The target is ribosomal processing cysteine protease Prp, from Bacillota.

Target sequence: MIQVTITYNNDKINSFKVTGHAGYAEQGEDIYCAGVSAITQTALIGLIKHLPVEPIYKIENGFLECNLPVNLVKEDIEKAQIILSTMELGLISLQDSYSDYVEVVIRRCNND

Starting antibody Fv, with heavy (HC) and light (LC) chains each numbered sequentially: VH: EVKLVESEGGLVQPGSSMKFSCTASGFDKNTYWSAWVRQVPGKGLEWVANIHYIADLADYLDSLKSRFIISRDNAKNILYLQMSSLKSEDTATYYCARADEQRALAYWGQGTTLTVSS VL: DIVMTQSQKFMSTSVGDRVSVTCKASQNIQNYLAWYQQKPGQSPKALIYSASNRFSGVPDRFTGSGSGTDFTLTINNVQSEDLAYFCQQYYNRKLTFGGGTKLEIK

This is the structural model for those sequences.
Amino acid sequence: MIQVTITYNNDKINSFKVTGHAGYAEQGEDIYCAGVSAITQTALIGLIKHLPVEPIYKIENGFLECNLPVNLVKEDIEKAQIILSTMELGLISLQDSYSDYVEVVIRRCNND
Amino acid sequence: EVKLVESEGGLVQPGSSMKFSCTASGFDKNTYWSAWVRQVPGKGLEWVANIHYIADLADYLDSLKSRFIISRDNAKNILYLQMSSLKSEDTATYYCARADEQRALAYWGQGTTLTVSS
Amino acid sequence: DIVMTQSQKFMSTSVGDRVSVTCKASQNIQNYLAWYQQKPGQSPKALIYSASNRFSGVPDRFTGSGSGTDFTLTINNVQSEDLAYFCQQYYNRKLTFGGGTKLEIK
Repeated sequence: MIQVTITYNNDKINSFKVTGHAGYAEQGEDIYCAGVSAITQTALIGLIKHLPVEPIYKIENGFLECNLPVNLVKEDIEKAQIILSTMELGLISLQDSYSDYVEVVIRRCNND
Repeated sequence: EVKLVESEGGLVQPGSSMKFSCTASGFDKNTYWSAWVRQVPGKGLEWVANIHYIADLADYLDSLKSRFIISRDNAKNILYLQMSSLKSEDTATYYCARADEQRALAYWGQGTTLTVSS
Repeated sequence: DIVMTQSQKFMSTSVGDRVSVTCKASQNIQNYLAWYQQKPGQSPKALIYSASNRFSGVPDRFTGSGSGTDFTLTINNVQSEDLAYFCQQYYNRKLTFGGGTKLEIK
């Protein structure tokens, strides 16, 4: 099971994390691993390209974590939300196709 | 142990081209950005270029953008700086540097000297 | 471009003194500031990241402070080989350095 956790802060996506791996890897049935990787890494590339400061991220085998920089100005928060909400929609579409192998988990953390 | 080793420097004439390489060891993979920083003798540090591992995006000091190209070979863990149309003002020590997870330039090579003189 | 200014190019001091090296950013860079030390004939060495956090192995005589536009590196117990200090912003992708501050040790 590949799990993608998307964390909201005050109704804005603040971070995402990819953990785990498929329960199988035979016969080229790892399309969903490639799909999750393509969707999440494209979002990371978008954040790197379009934000004035690089997001905080870590990549290892079977692991990707990305957090937005703190104190972005309104315009940059909006850019990030377009990228990240598109990523979320793509991941939900992938989950709908491969529900036994891909799970999208939404966490909501409001300050105070 | 993390190490960055720049290729040998040189003396070249104005208008020439030169390419520096920087071999990294002790890293699992290049997941963070890498940079070239130069220093004219007796002067301060000047950022030249950086390249992102994931995005393959390069950024340059504006005055160098037309003449310098940063690139990398992730399989060999090598960073490059291709310099063309060299001028005497490019005479400097060139450092290879690499960011850690905090994105500051945590790792530095020993430096390699380019001399551009007629 | 974000301009980093170290207004004091030289500072006279003595071994054992406490000195403060200042750095100003031309715009708010939050805490995306690093400090580097360079000794004669050596490569730069990273001291501080995120304005106030020491890199591993950096003695506690080095203290970073500030945020936004005004930053300070405080050096306690100055050593005979503490020669040059540079600030550097990494708020954006153009990693500009300050001009540097050299300590003149007496």

All structures and binding effects described here are computed, not measured.

## Trial 1

The substitutions are HC T31S/L57R. The threonine's backbone hydrogen-bonds to target Y57, and the leucine rests against target I48 and K49. The variant is predicted to perform on par with the starting design, which remains the baseline. HC R57 bonds to the backbone of target I48, K49 and L51, while HC S31 makes no lasting contact, so gains and losses may cancel.

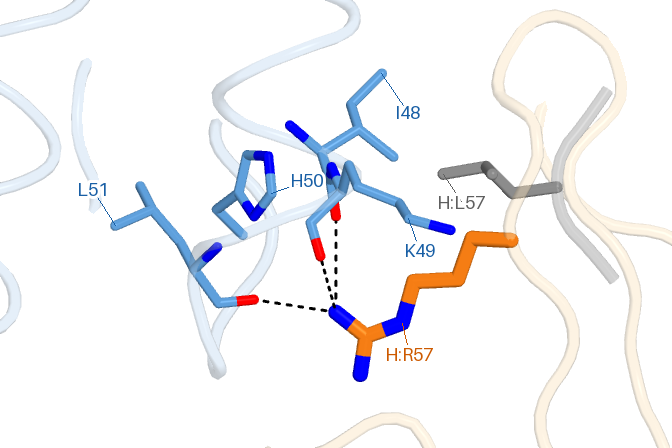
HC L57R beside target I48, K49 and L51, with the old side chain gray, the new one orange and target residues blue. Here and below, any dashes link polar atoms that lie close in one sampled model; some don't hold up in repeat predictions, and the text doesn't count them.

## Trial 2

HC A55D charges a position touching target I45, and LC Y90L replaces a residue with no stable contact. Predicted affinity worsens sharply, and no reliable pose emerges. Placing a carboxylate against a hydrophobic side chain is a plausible cost.

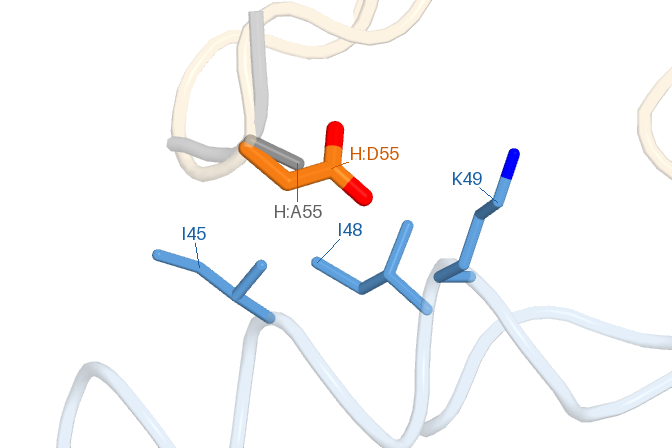
HC A55D, overlaid on the baseline pose, near target I45, I48 and K49.

## Trial 3

HC H52F/R103G replaces two hydrogen-bond partners of target E54, of which the histidine also touches target I48. The modelled hold is looser, with no dependable pose. Neither new residue has a polar side chain, which may leave target E54 unsatisfied.

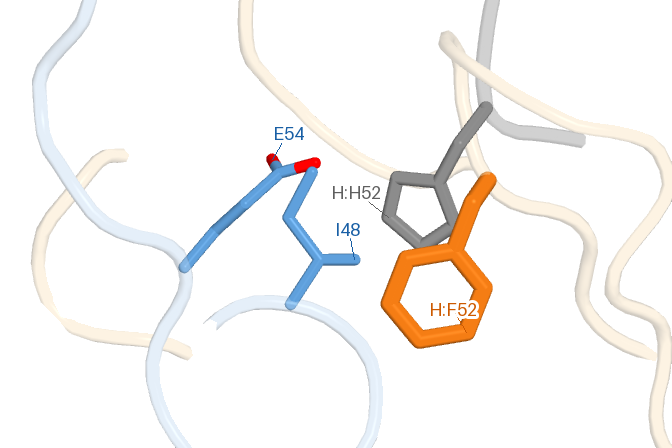
HC H52F with target I48 and E54.

## Trial 4

HC I54L reshapes a side chain lying against target L44, I45, Y57 and I59, while LC R93F removes a hydrogen-bond donor to the target I48 backbone. The variant is predicted to perform worse than the baseline, and its placement is uncertain. Either the altered branching or the missing donor could be responsible.

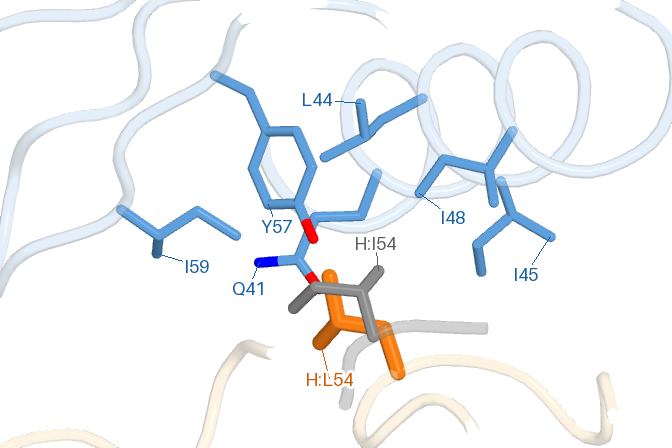
HC I54L among target L44, I45, Y57 and I59.

## Trial 5

HC H52F is now paired with LC Q30G. The histidine contacts target I48 and E54, and the glutamine bonds to the backbone of target V70 and N71. Computed affinity falls steeply, without a trustworthy pose. A second setback involving HC F52 suggests that this position prefers a polar group, though the substitution is never tested alone.

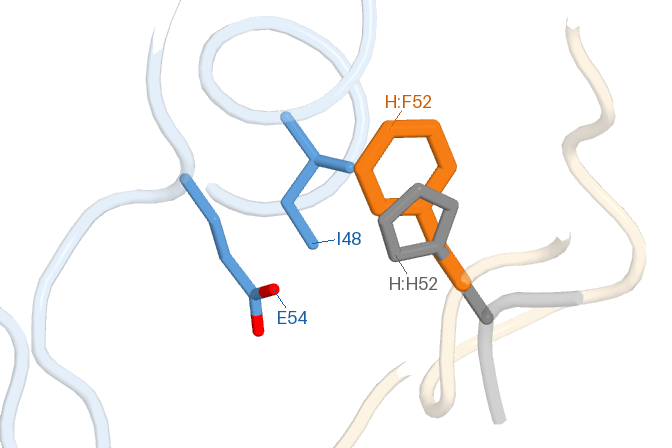
HC H52F near target I48 and E54.

## Trial 6

HC A55F enlarges the residue facing target I45, and LC Q30S shortens the one reaching target V70 and N71. The predicted hold is neither tighter nor looser. HC F55 covers target I45 and I48, and LC S30 keeps the bond to target N71. Losses elsewhere, including HC I54's contact with target I59, may offset the added packing.

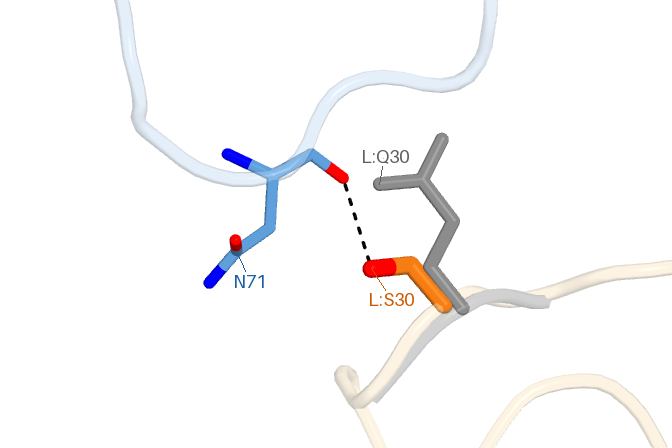
LC Q30S beside target N71, with the old binder overlaid on the new pose.

## Trial 7

LC Y32K/Y91V replaces two tyrosines that lean on target V53, the second also sharing a backbone hydrogen bond with it. The variant is expected to perform far worse than the baseline and finds no convincing pose. Losing both rings probably strips hydrophobic cover from this target loop.

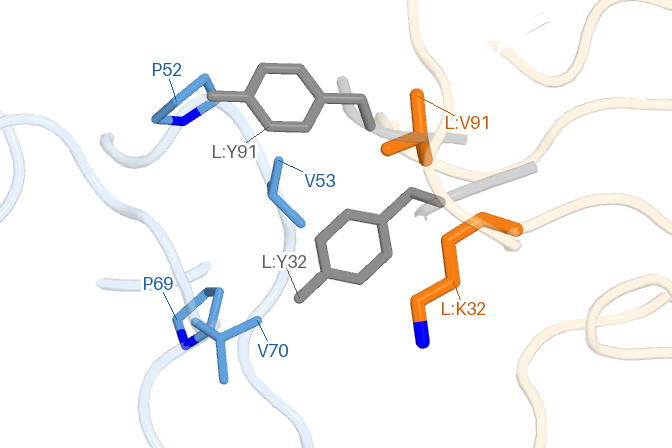
LC Y32K/Y91V with target P52, V53, P69 and V70.

## Trial 8

HC W33K/H52K puts lysines near target E54, which the tryptophan only grazes and the histidine hydrogen-bonds. Predicted affinity is maintained. Both lysines form salt bridges with target E54, but HC R103 loses its bond to that residue's backbone. The cost of desolvating the charges may absorb the gain.

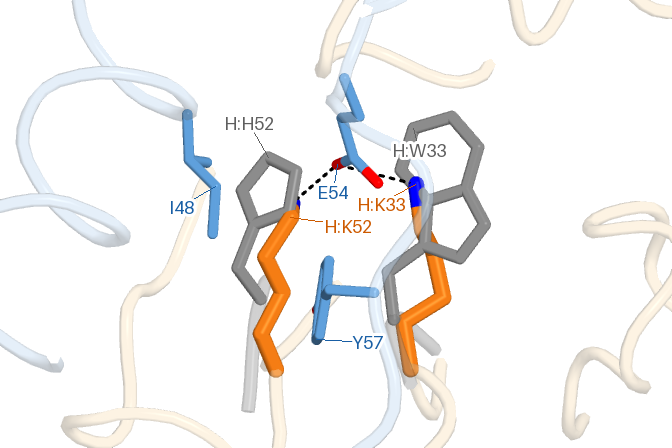
HC W33K/H52K with target I48, E54 and Y57.

## Trial 9

HC H52Q changes the residue contacting target I48 and E54, and LC Y91M changes one contacting target V53. The modelled hold is much tighter, and this variant becomes the baseline.

HC Q52 stays against target I48 and bonds to target Y57, while HC W33 takes up hydrogen bonding to target E54. LC M91 settles against target P52, and HC T31 gains contacts with target K58 and the Y57 backbone. The flexible new side chains may let both chains seat better, but their contributions cannot be separated.

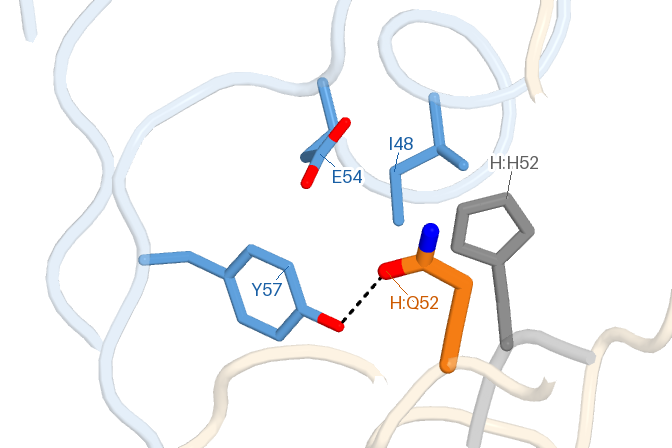
HC H52Q with target I48, E54 and Y57.

## Trial 10

LC Q30H/Y32W alters a glutamine that now just brushes target V73 and D76, and a tyrosine covering target P52 and V53. The variant is predicted to perform far worse than the baseline. LC H30 remains peripheral, while LC W32 keeps target V53 but loses P52, suggesting that the larger ring fits this loop poorly.

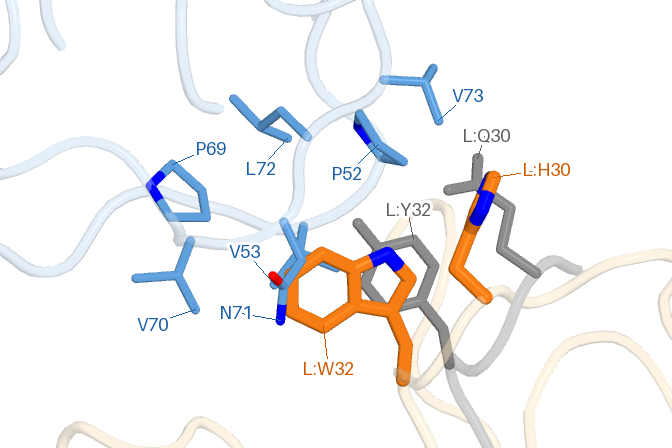
LC Q30H/Y32W near target P52, V53 and V73.

## Trial 11

HC T31Y/Y53T changes two residues bonded to target Y57 that also touch target K58 and I59, respectively. Computed affinity holds steady. HC Y31 retains the target K58 contact, and HC T53 bonds to target Y57 through both backbone and side chain, perhaps compensating for the lost ring.

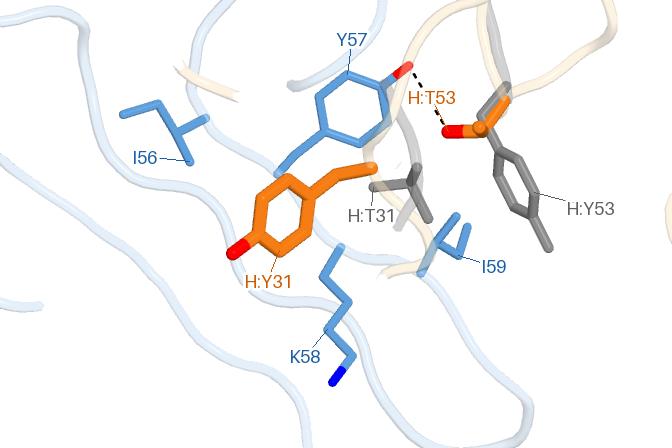
HC T31Y/Y53T along target I56, Y57, K58 and I59.

## Trial 12

HC I54T and LC Y32N introduce smaller, polar side chains. The isoleucine contacts target Q41, L44, Y57 and I59, and the tyrosine contacts target P52 and V53. The predicted hold is far looser, with no well-defined pose. Reduced hydrophobic packing at either site is a likely cause.

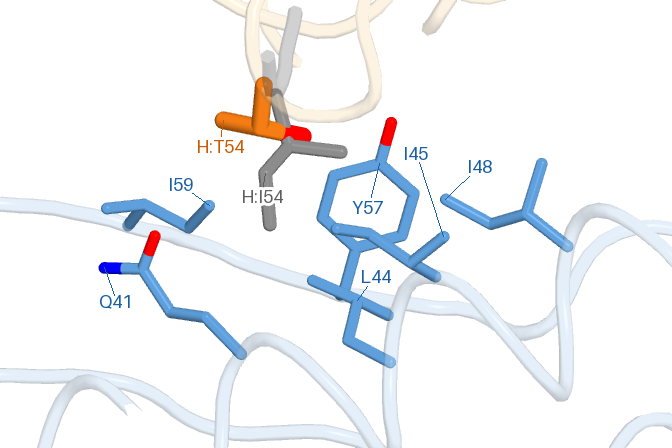
HC I54T among target Q41, L44, Y57 and I59.

## Trial 13

HC W33F/L57I replaces a tryptophan bonded to target E54 and a leucine now touching target I45 and I48. The variant is predicted to perform better than the baseline and takes its place. HC F33 lies against target E54 without a hydrogen bond, HC I57 meets target I48 and K49, and HC Q52 loses its bond to target Y57. Better shape fit may outweigh the lost bonds, although the contacts alone do not explain the gain.

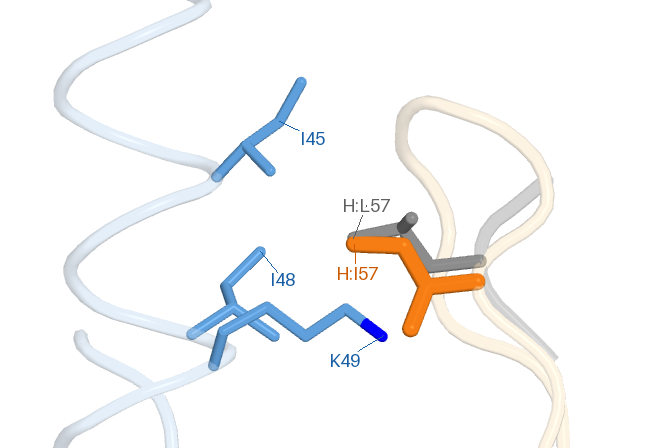
HC L57I beside target I45, I48 and K49.

## Trial 14

HC D56G changes a residue with no persistent contact, and LC N92Y changes one whose backbone bonds to that of target P52. Predicted affinity drops greatly. LC Y92 touches target V53 but loses the backbone bond, while HC R103 gains a salt bridge to target E54. The missing bond or a more flexible CDR-H2 could account for the drop.

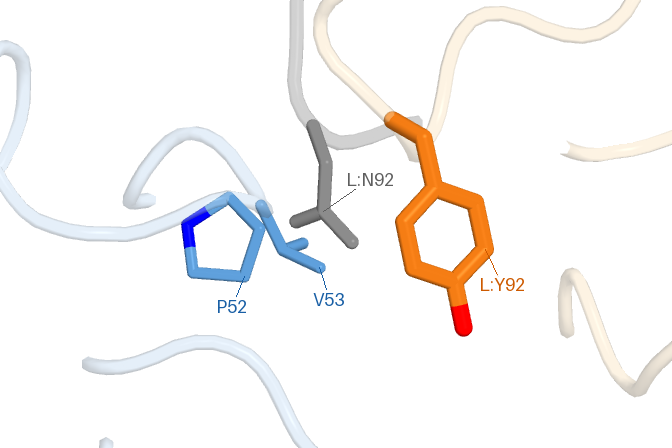
LC N92Y near target P52 and V53, with the old binder overlaid on the new pose.

## Trial 15

HC T31H replaces a contact with target Y57 and K58. LC R93T removes an arginine that bonds to the target I48 backbone but sits near the like charge of target K49. The computed hold is much looser, and the pose is unresolved. Since HC 31 accepts serine and tyrosine in earlier pairings, the arginine's loss is the likelier cause.

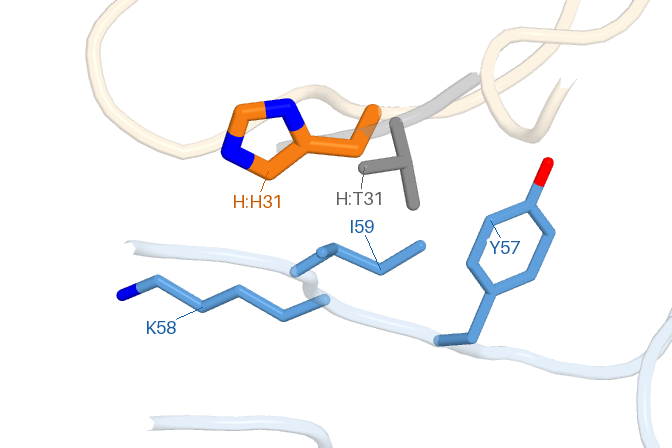
HC T31H, overlaid on the baseline pose, with target Y57, K58 and I59.

## Trial 16

HC Y53P/R103F replaces a tyrosine resting on target Y57 and an arginine that spans target V53 and E54, bonding to the latter's backbone. The variant is expected to perform worse than the baseline. The pose shifts, with both new residues meeting target Y57, while HC F33 leaves target E54 and LC Y32 leaves target P52. The arginine may help keep the binder aligned on this loop.

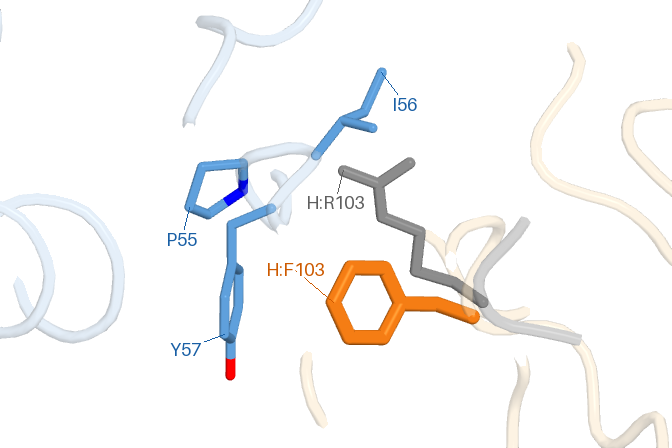
HC R103F near target P55, I56 and Y57, with the old binder overlaid on the new pose.

## Trial 17

HC I57G/R103I removes the side chain against target I48 and K49 and replaces the arginine at target V53 and E54. Modelled affinity worsens substantially. HC G57 scarcely reaches target K49, HC I103 keeps only target V53, and LC M91 loses target P52. Lost helix packing and the missing backbone bond probably both contribute.

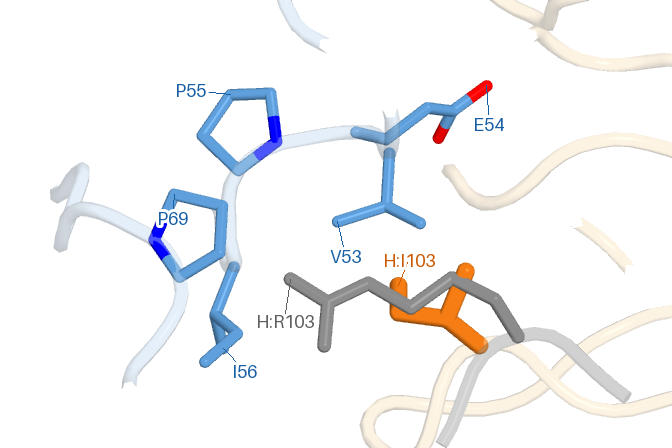
HC R103I with target V53, E54 and P55.

## Final design

The best design comes from trial 13 and carries HC W33F/H52Q/L57I and LC Y91M. It is predicted to bind far better than the starting design, with moderate confidence in the modelled interface.

Final sequence: VH: EVKLVESEGGLVQPGSSMKFSCTASGFDKNTYFSAWVRQVPGKGLEWVANIQYIADIADYLDSLKSRFIISRDNAKNILYLQMSSLKSEDTATYYCARADEQRALAYWGQGTTLTVSS VL: DIVMTQSQKFMSTSVGDRVSVTCKASQNIQNYLAWYQQKPGQSPKALIYSASNRFSGVPDRFTGSGSGTDFTLTINNVQSEDLAYFCQQYMNRKLTFGGGTKLEIK

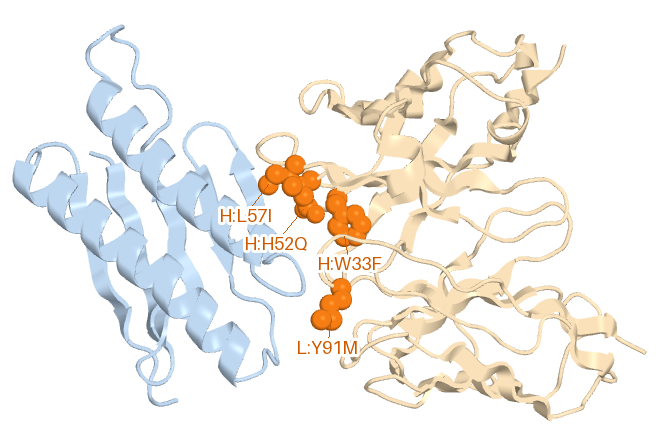
The whole final complex, with the target pale blue, the binder pale orange and side chains that differ from the start as orange spheres.

## What the target wants

Because every trial pairs substitutions, preferences at single positions are inferences. The predictions favor hydrophobic CDR-H2 side chains against the target helix at Q41 to K49 and the nearby strand at Y57 and I59, particularly isoleucine at HC 54 and 57. They also favor a polar residue at HC 52, with glutamine in the best design, alongside phenylalanine at HC 33. HC 31 and 53 appear more tolerant, and HC 55 accepts alanine or phenylalanine.

At the target loop from P52 to E54, the predictions favor packing from LC Y32 and M91, a backbone hydrogen bond from LC N92, and arginine at HC 103. Arginine also suits LC 93, where it reaches the target I48 backbone despite the nearby positive charge.

Extra salt bridges to target E54 bring no net predicted gain in these trials. The predictions argue against aspartate at HC 55, phenylalanine at HC 52, glycine at HC 56 or 57, and replacing HC I54, HC R103, LC Y32, LC N92 or LC R93.